Mutating a minibinder against a DUF1330 domain-containing protein

The starting design was a 76-residue minibinder that laid its second and third helices against a DUF1330 domain-containing protein.

Target sequence, possibly one domain of the protein: MKGYWIVLGQDVTDQVAQKQYVELWAPIAEKYQAKLKLLDASVALKESLGTRRVMAVEFPSYAAAKACYEEAAYQNAKEFAVRASKRELLIIEADLA

Starting binder: SKEEKRRRFKEALRELREAGLEFDEEEFDEDSDDGMVAALFYIVGNVESAIARSGDEKALRKMRRAARKAADAYYN

Co-folded model of the target and the binder:
Amino acid sequence: MKGYWIVLGQDVTDQVAQKQYVELWAPIAEKYQAKLKLLDASVALKESLGTRRVMAVEFPSYAAAKACYEEAAYQNAKEFAVRASKRELLIIEADLA
Amino acid sequence: SKEEKRRRFKEALRELREAGLEFDEEEFDEDSDDGMVAALFYIVGNVESAIARSGDEKALRKMRRAARKAADAYYN
């Protein structure tokens, strides 16, 4: 069982903020061994409340996924993410591999 | 090796630019792990947006393939 961030996002409307977010996110992702998934998945948006993009981020554990989100460094990075696009982010424990 | 990983990653990013995804080579430090991760997460957000807006299936397939190559280079 691993932990996952499932992100349902709208279009990026502030590219500067998005770039700031990913630059702050990169060392956090390395610290928590976060891995980007679903890169070549086909996605059909049927009943969407505004979702335009889907991301999955894999963590070694559910606890690590939750701890990453709550860390002060991520909360700081998040301020740029929310400027860049609207999103829904949920954390699950699953065996998706 | 790290040099081979970076070479394959940079090659994948070049393919993304050729497919039409616009970002500068100097925008991220493609020679560091942090820079590669930042670039990877950045391009995924932009590829997904391009898919949502575009009707050009051929260009979209090229972008998805190149994004996967970038991820494979970094993670494997």
């Amino acid at each position: 069982m691993k932990g996952y961030w499932i992100v349902l996002g709208q279009d990026v409307t502030d590219q500067v903020a998005q770039k700031q977010y990913v630059e702050l996110w990169a060392p956090i992702a390395e610290k928590y061994q976060a891995k980007l998934k679903l890169l070549d998945a086909s996605v059909a948006l049927k009943e969407s409340l505004g979702t335009r993009r889907v991301m999955a981020v894999e963590f070694p554990s559910y606890a690590a996924a939750k701890a990453c989100y709550e860390e002060a460094a991520y909360q700081n990075a998040k301020e740029f993410a929310v400027r860049a696009s609207k999103r829904e982010l949920l954390i699950i424990e699953a065996d998706l591999a | 090796s790290k040099e081979e990983k970076r070479r394959r990653f940079k090659e994948a990013l070049r393919e993304l630019r050729e497919a039409g995804l616009e970002f500068d080579e100097e925008e991220f430090d493609e020679d560091s792990d942090d820079g590669m991760v930042a670039a990877l997460f950045y391009i995924v957000g932009n590829v997904e947006s391009a898919i949502a807006r575009s009707g050009d299936e051929k260009a979209l397939r090229k972008m998805r393939r190149a994004a996967r190559k970038a991820a494979d280079a970094y993670y494997n």

Along the binder's helix 2, Val37, Ala38, Leu40, Phe41, Tyr42 and Val44 covered a largely nonpolar target surface that included Val22, Trp25, Ala26, Leu36 and Met55. From the preceding loop, Glu27 and Phe28 met target Lys19. On helix 3, Arg68, Tyr74 and Tyr75 made polar contacts with the target's Asp40, Glu30 and Leu36 backbone, respectively.

All structures and outcomes here were computed, not measured. Each step mutated the incumbent, the best binder up to that point.

The first step combined A52I and Y75M, and predicted affinity fell relative to the starting design. Ala52 had made a backbone hydrogen bond to target Arg52, while Tyr75 had rested on target Lys35 and bonded to the Leu36 backbone. The variant could not be placed reliably. Methionine lacks tyrosine's hydroxyl, a plausible cost, but either mutation could have been responsible.

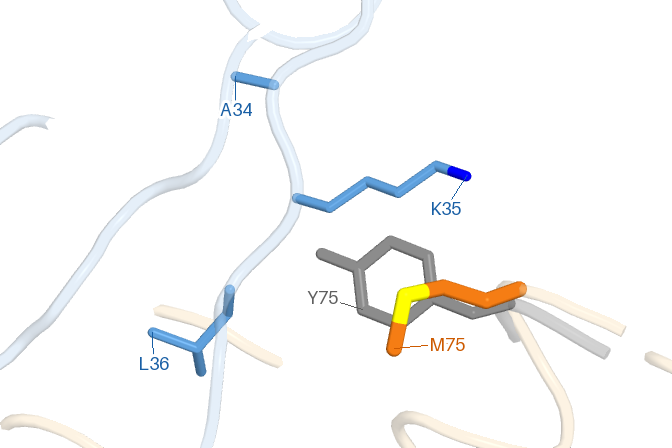
Y75M beside target Ala34, Lys35 and Leu36, with the old side chain gray, the new one orange and target residues blue. Throughout, dashed lines are the polar contacts of just the one model drawn; a bond that most other predictions lack is treated as absent in the text.

The N46T, A52Y variant was predicted to bind much like the incumbent and was set aside. The shorter threonine gave up Asn46's hydrogen bond to target Gln15, and Tyr52 found no lasting partner. Binder Glu48 left target Arg53, but Ser49 gained a hydrogen bond to target Asp11, perhaps offsetting the losses.

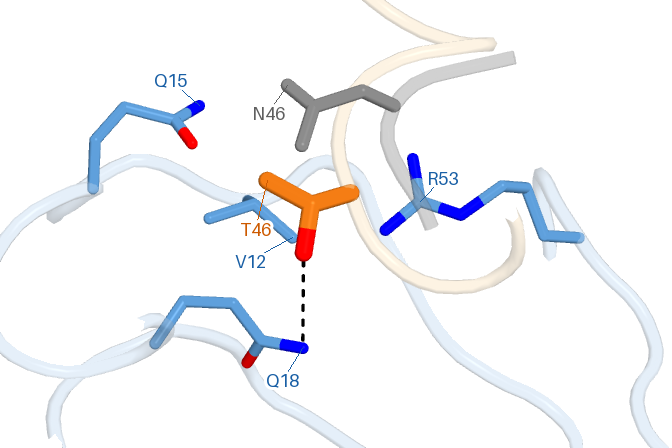
N46T with target Val12, Gln15, Gln18 and Arg53.

With D34M and R64I, the target was expected to be held about as tightly, so neither was kept. Methionine extended position 34's reach from target Pro27 to Ala26 and Glu30, while isoleucine could not replace Arg64's hydrogen bond to the backbone of target Ala41. Gain and loss may have cancelled.

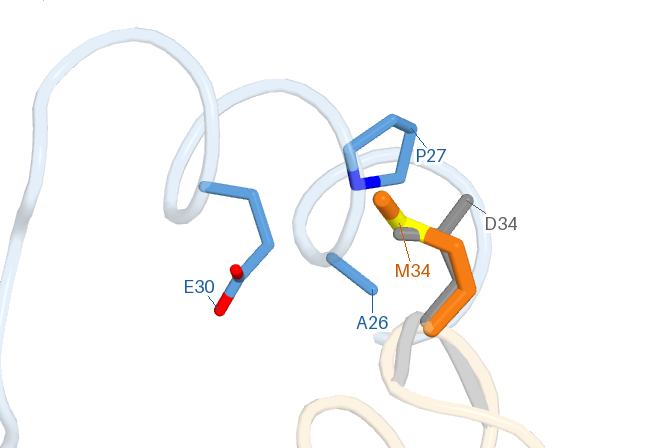
D34M with target Ala26, Pro27 and Glu30.

Next came F41G with Y74R, and computed affinity dropped sharply. Phe41 had sat among target Val22, Trp25, Leu36 and Met55, and Tyr74 had hydrogen-bonded to target Glu30. No dependable binding arrangement emerged. Glycine would leave that hydrophobic pocket empty, although this pair could not separate the two effects.

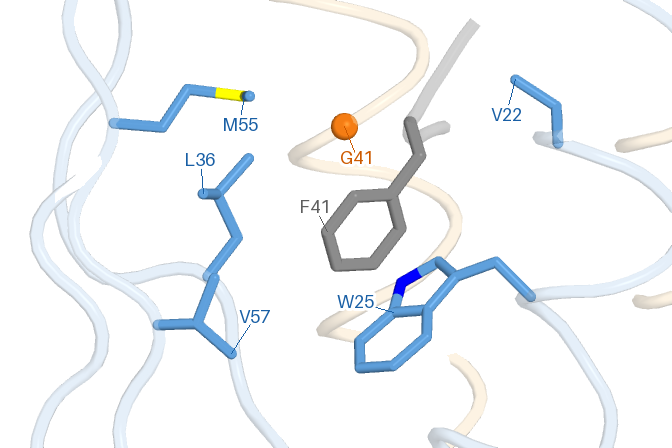
F41G with target Val22, Trp25, Leu36 and Met55.

The variant carrying F41L alone was predicted to bind far more weakly, and it too had no convincing placement. Here the loss belonged to position 41. Leucine is hydrophobic but smaller and branched, so the pocket apparently needed the reach or flat face of a ring.

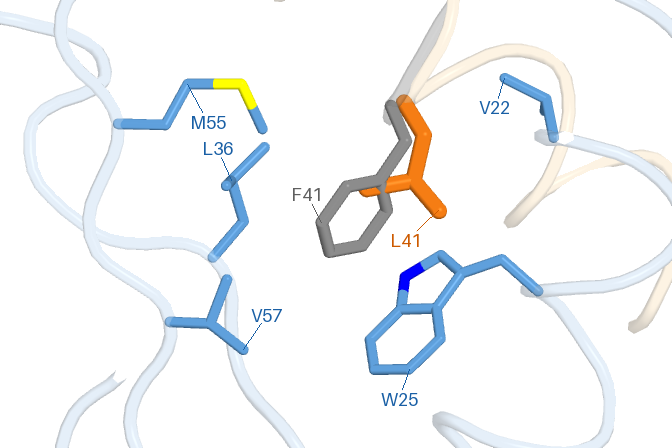
F41L with target Val22, Trp25, Leu36 and Met55.

Had D34E been adopted, the modelled hold on the target would have stayed about the same. Glutamate kept the charge and leaned on target Pro27 as aspartate had, suggesting room for a longer side chain. Binder Val44 lost touch with target Leu39 at no evident cost.

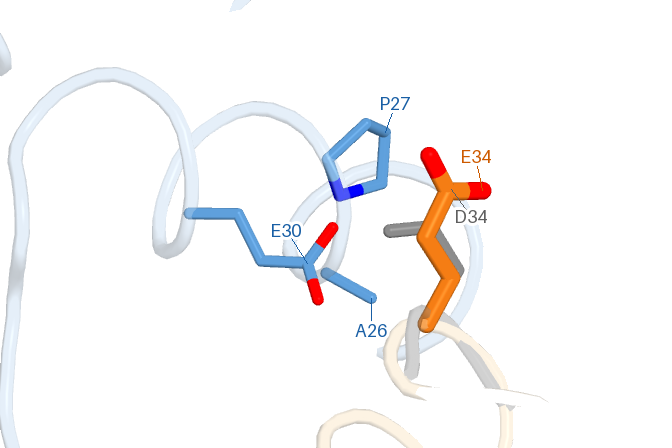
D34E with target Ala26, Pro27 and Glu30.

Pairing F41M with R68K put predicted affinity far below that of the incumbent, still the starting design. With the complex uncertain, there was no telling whether lysine preserved Arg68's salt bridge to target Asp40. Flexible methionine was probably a poor substitute for the ring in the pocket, though R68K may have contributed.

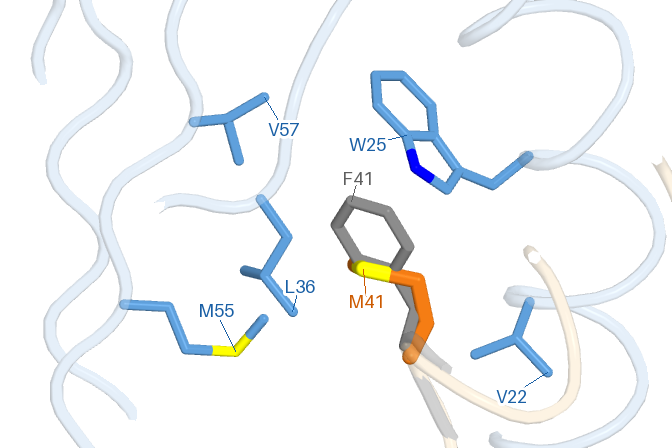
F41M with target Val22, Trp25, Leu36 and Met55.

The F41Y, G45S variant was predicted to bind more strongly and became the incumbent. Tyrosine kept the ring against target Val22, Trp25, Leu36 and Met55. One turn along, Gly45 had only grazed target Arg53, whereas serine hydrogen-bonded to target Gln18. Adding a polar contact while preserving the packing could explain the gain, but neither mutation was tested alone.

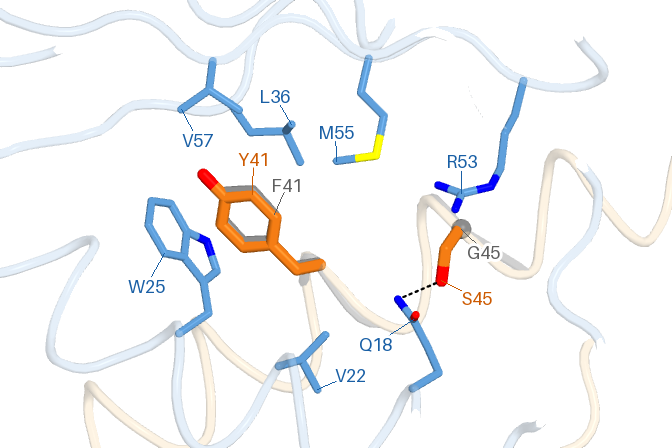
F41Y and G45S with target Gln18, Val22, Trp25, Leu36, Arg53 and Met55.

With A38L and A52K, the expected hold on the target was far weaker, and no trustworthy complex was found. Ala38 had fitted against target Val22 and Glu23, and Ala52 had made its backbone bond to target Arg52. Since position 52 had earlier accommodated tyrosine, crowding by Leu38 seemed likely, though lysine near the target's arginine could also have been repelled.

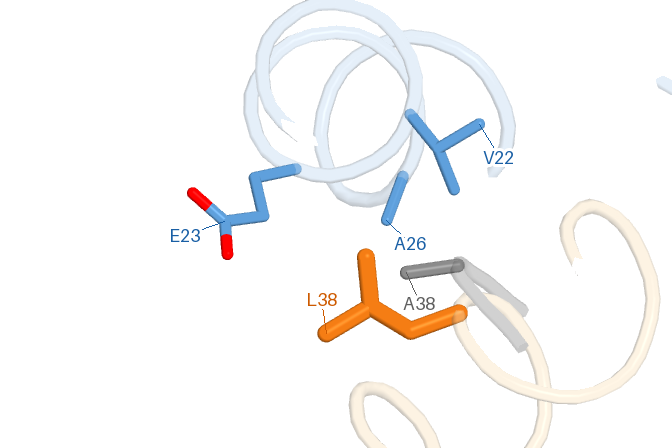
A38L with target Val22, Glu23 and Ala26.

Introducing Y41M and A71W lowered computed affinity. Met41 retained part of the pocket but lost target Met55. On helix 3, Trp71 exchanged alanine's contact with target Leu39 for one with Leu38 and a hydrogen bond to the Leu36 backbone. The binder shifted, and its loop lost packing against target Lys19 and Val22. The new contacts apparently did not repay those losses.

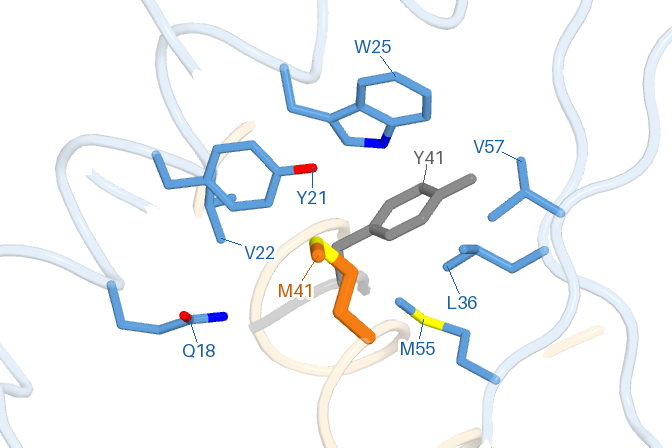
Y41M with target Val22, Trp25, Leu36 and Met55.

The N46Y, Y74W variant was predicted to bind more weakly. Trp74 preserved the hydrogen bond to target Glu30, but Tyr46 merely lay against target Gln15, where asparagine had hydrogen-bonded. Binder Tyr42 lost its bond to that glutamine too, so the cost may have come from depriving its amide of partners.

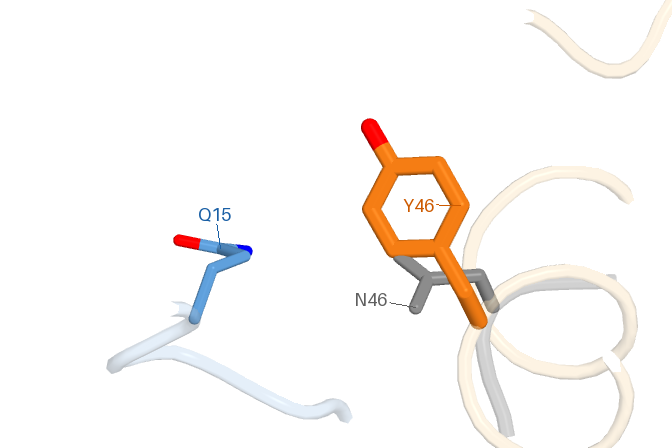
N46Y with target Gln15.

With E27D and V37L, the target was expected to be held more tightly, and both were carried forward. In the incumbent, Glu27 had touched target Lys19 without its original salt bridge, and the shorter aspartate restored that pairing. Leu37 covered target Ala26 and Glu30 as valine had, perhaps more fully. Binder Phe28 also reached target Glu23, and binder Asp33 no longer sat near the like charge of target Glu30. Either mutation could have helped.

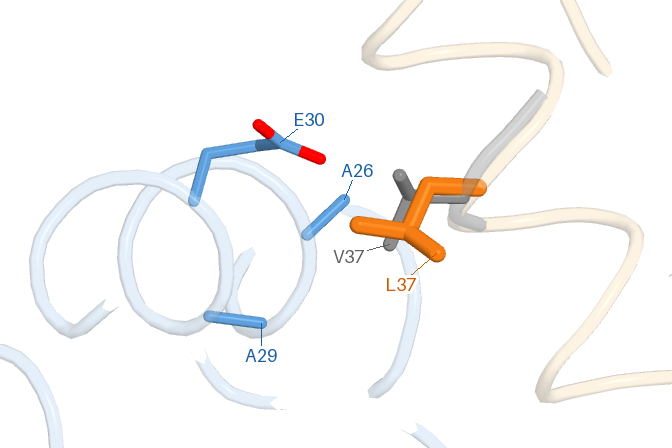
V37L with target Ala26, Ala29 and Glu30.

Combining Y41I and Y75A cut predicted affinity steeply and left the binder's position unresolved. One mutation removed the ring from the pocket, and the other removed the tyrosine that had engaged target Lys35 and the Leu36 backbone. Both losses could have mattered, since neither replacement offers a ring or a hydroxyl.

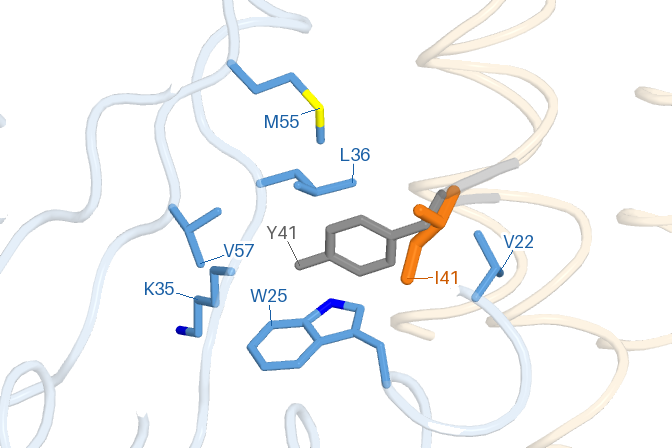
Y41I with target Val22, Trp25, Leu36 and Met55.

The I43L variant bound more weakly in the prediction. Neither side chain at this helix 2 position touched the target consistently, yet binder Phe28 lost target Glu23 and binder Val44 lost target Met55. The effect was presumably indirect, with different branching altering the binder's own packing.

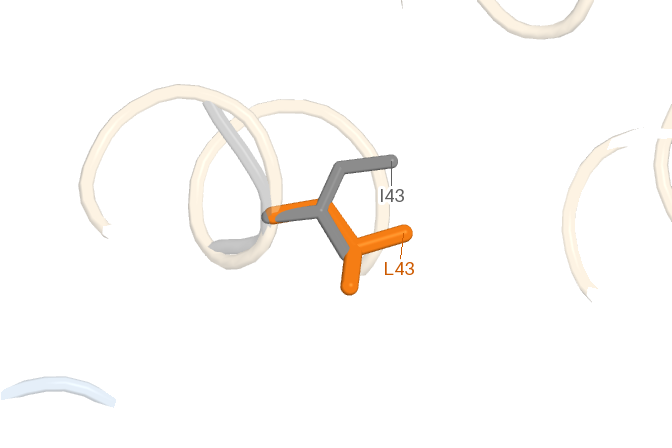
I43L, with no target residue close enough to draw.

With L60A, the modelled hold on the target became far tighter, and the variant took over as incumbent. Neither leucine nor alanine at this helix 3 site had a regular partner on the target. Binder Asn46 gained contact with target Val12, while Ser49 lost a hydrogen bond to target Asp11. A smaller side chain may have let the helices settle differently, but the contacts did not explain so large a gain.

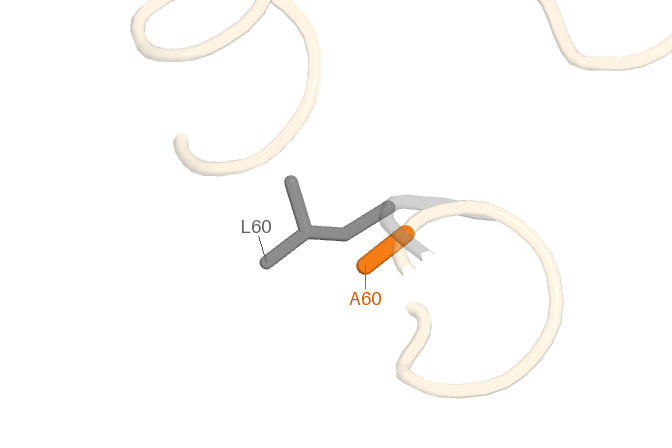
L60A, with no target residue close enough to draw.

Putting A38T together with Y41L greatly reduced computed affinity and gave no credible complex. Branched threonine may have crowded target Val22 and Glu23, where alanine had fitted. Leucine at 41 had already been very costly alone, however, so losing the ring from the pocket might have sufficed.

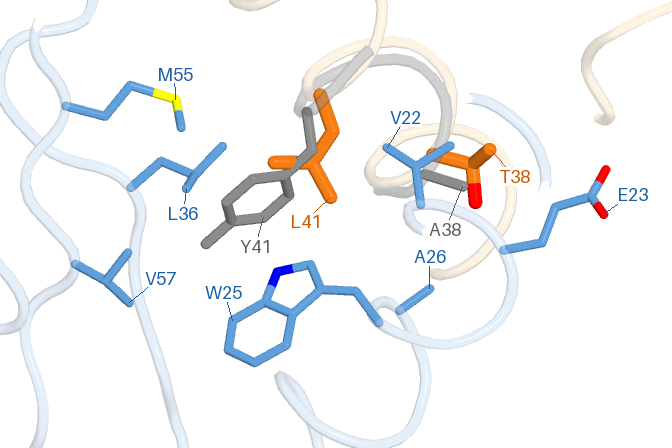
Y41L and A38T with target Val22, Glu23, Trp25, Leu36 and Met55.

The F28L, Y42L variant was predicted to bind far more weakly. Leu28 kept target Lys19 and Glu23 but lost Val22. Leu42 still met target Gln18, but without tyrosine's packing on Lys19 or hydrogen bond to Gln15. Binder Ala38, Asn46 and Ser49 also shed contacts, suggesting that one or both rings had helped seat helix 2.

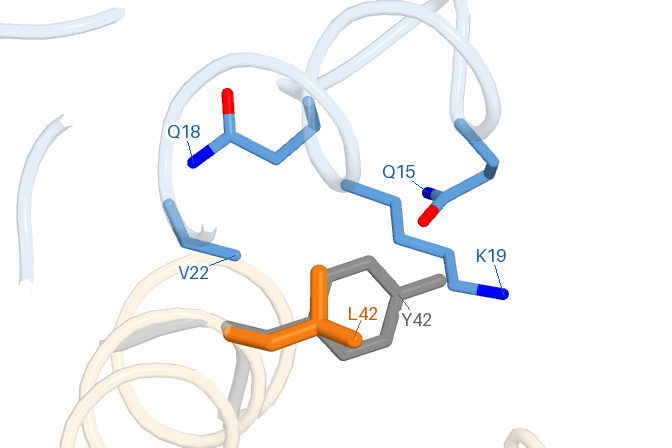
Y42L with target Gln15, Gln18, Lys19 and Val22.

The best design carried E27D, V37L, F41Y, G45S and L60A. It was predicted to bind far better than the start, with a confidently modelled interface.

Final binder: SKEEKRRRFKEALRELREAGLEFDEEDFDEDSDDGMLAALYYIVSNVESAIARSGDEKAARKMRRAARKAADAYYN

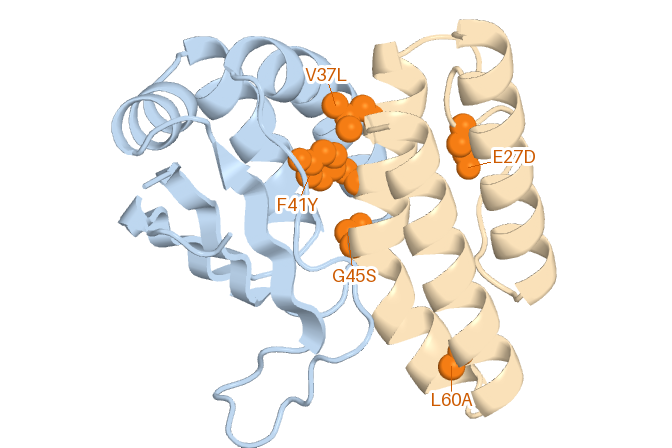
The final complex, with the target pale blue, the binder pale orange and side chains that differ from the start as orange spheres.

The predictions favored, above all, an aromatic ring at binder position 41, set among target Val22, Trp25, Leu36 and Met55. Every variant without one fared worse. Around it, on evidence from paired mutations, they favored small alanine at 38, leucine at 37 and aromatic residues at 28 and 42. The preferred polar rim had Asp27 paired with target Lys19, Ser45 bonded to target Gln18, Tyr42 and Asn46 to target Gln15, and Tyr75 to the backbone of target Leu36. Away from the interface, isoleucine at 43 and alanine at 60 each outperformed leucine. The predictions gave no reason to lengthen residue 34, and argued against losing the ring at 41 and, less firmly, against adding bulk at 38 or removing the hydrogen bonds to target Gln15.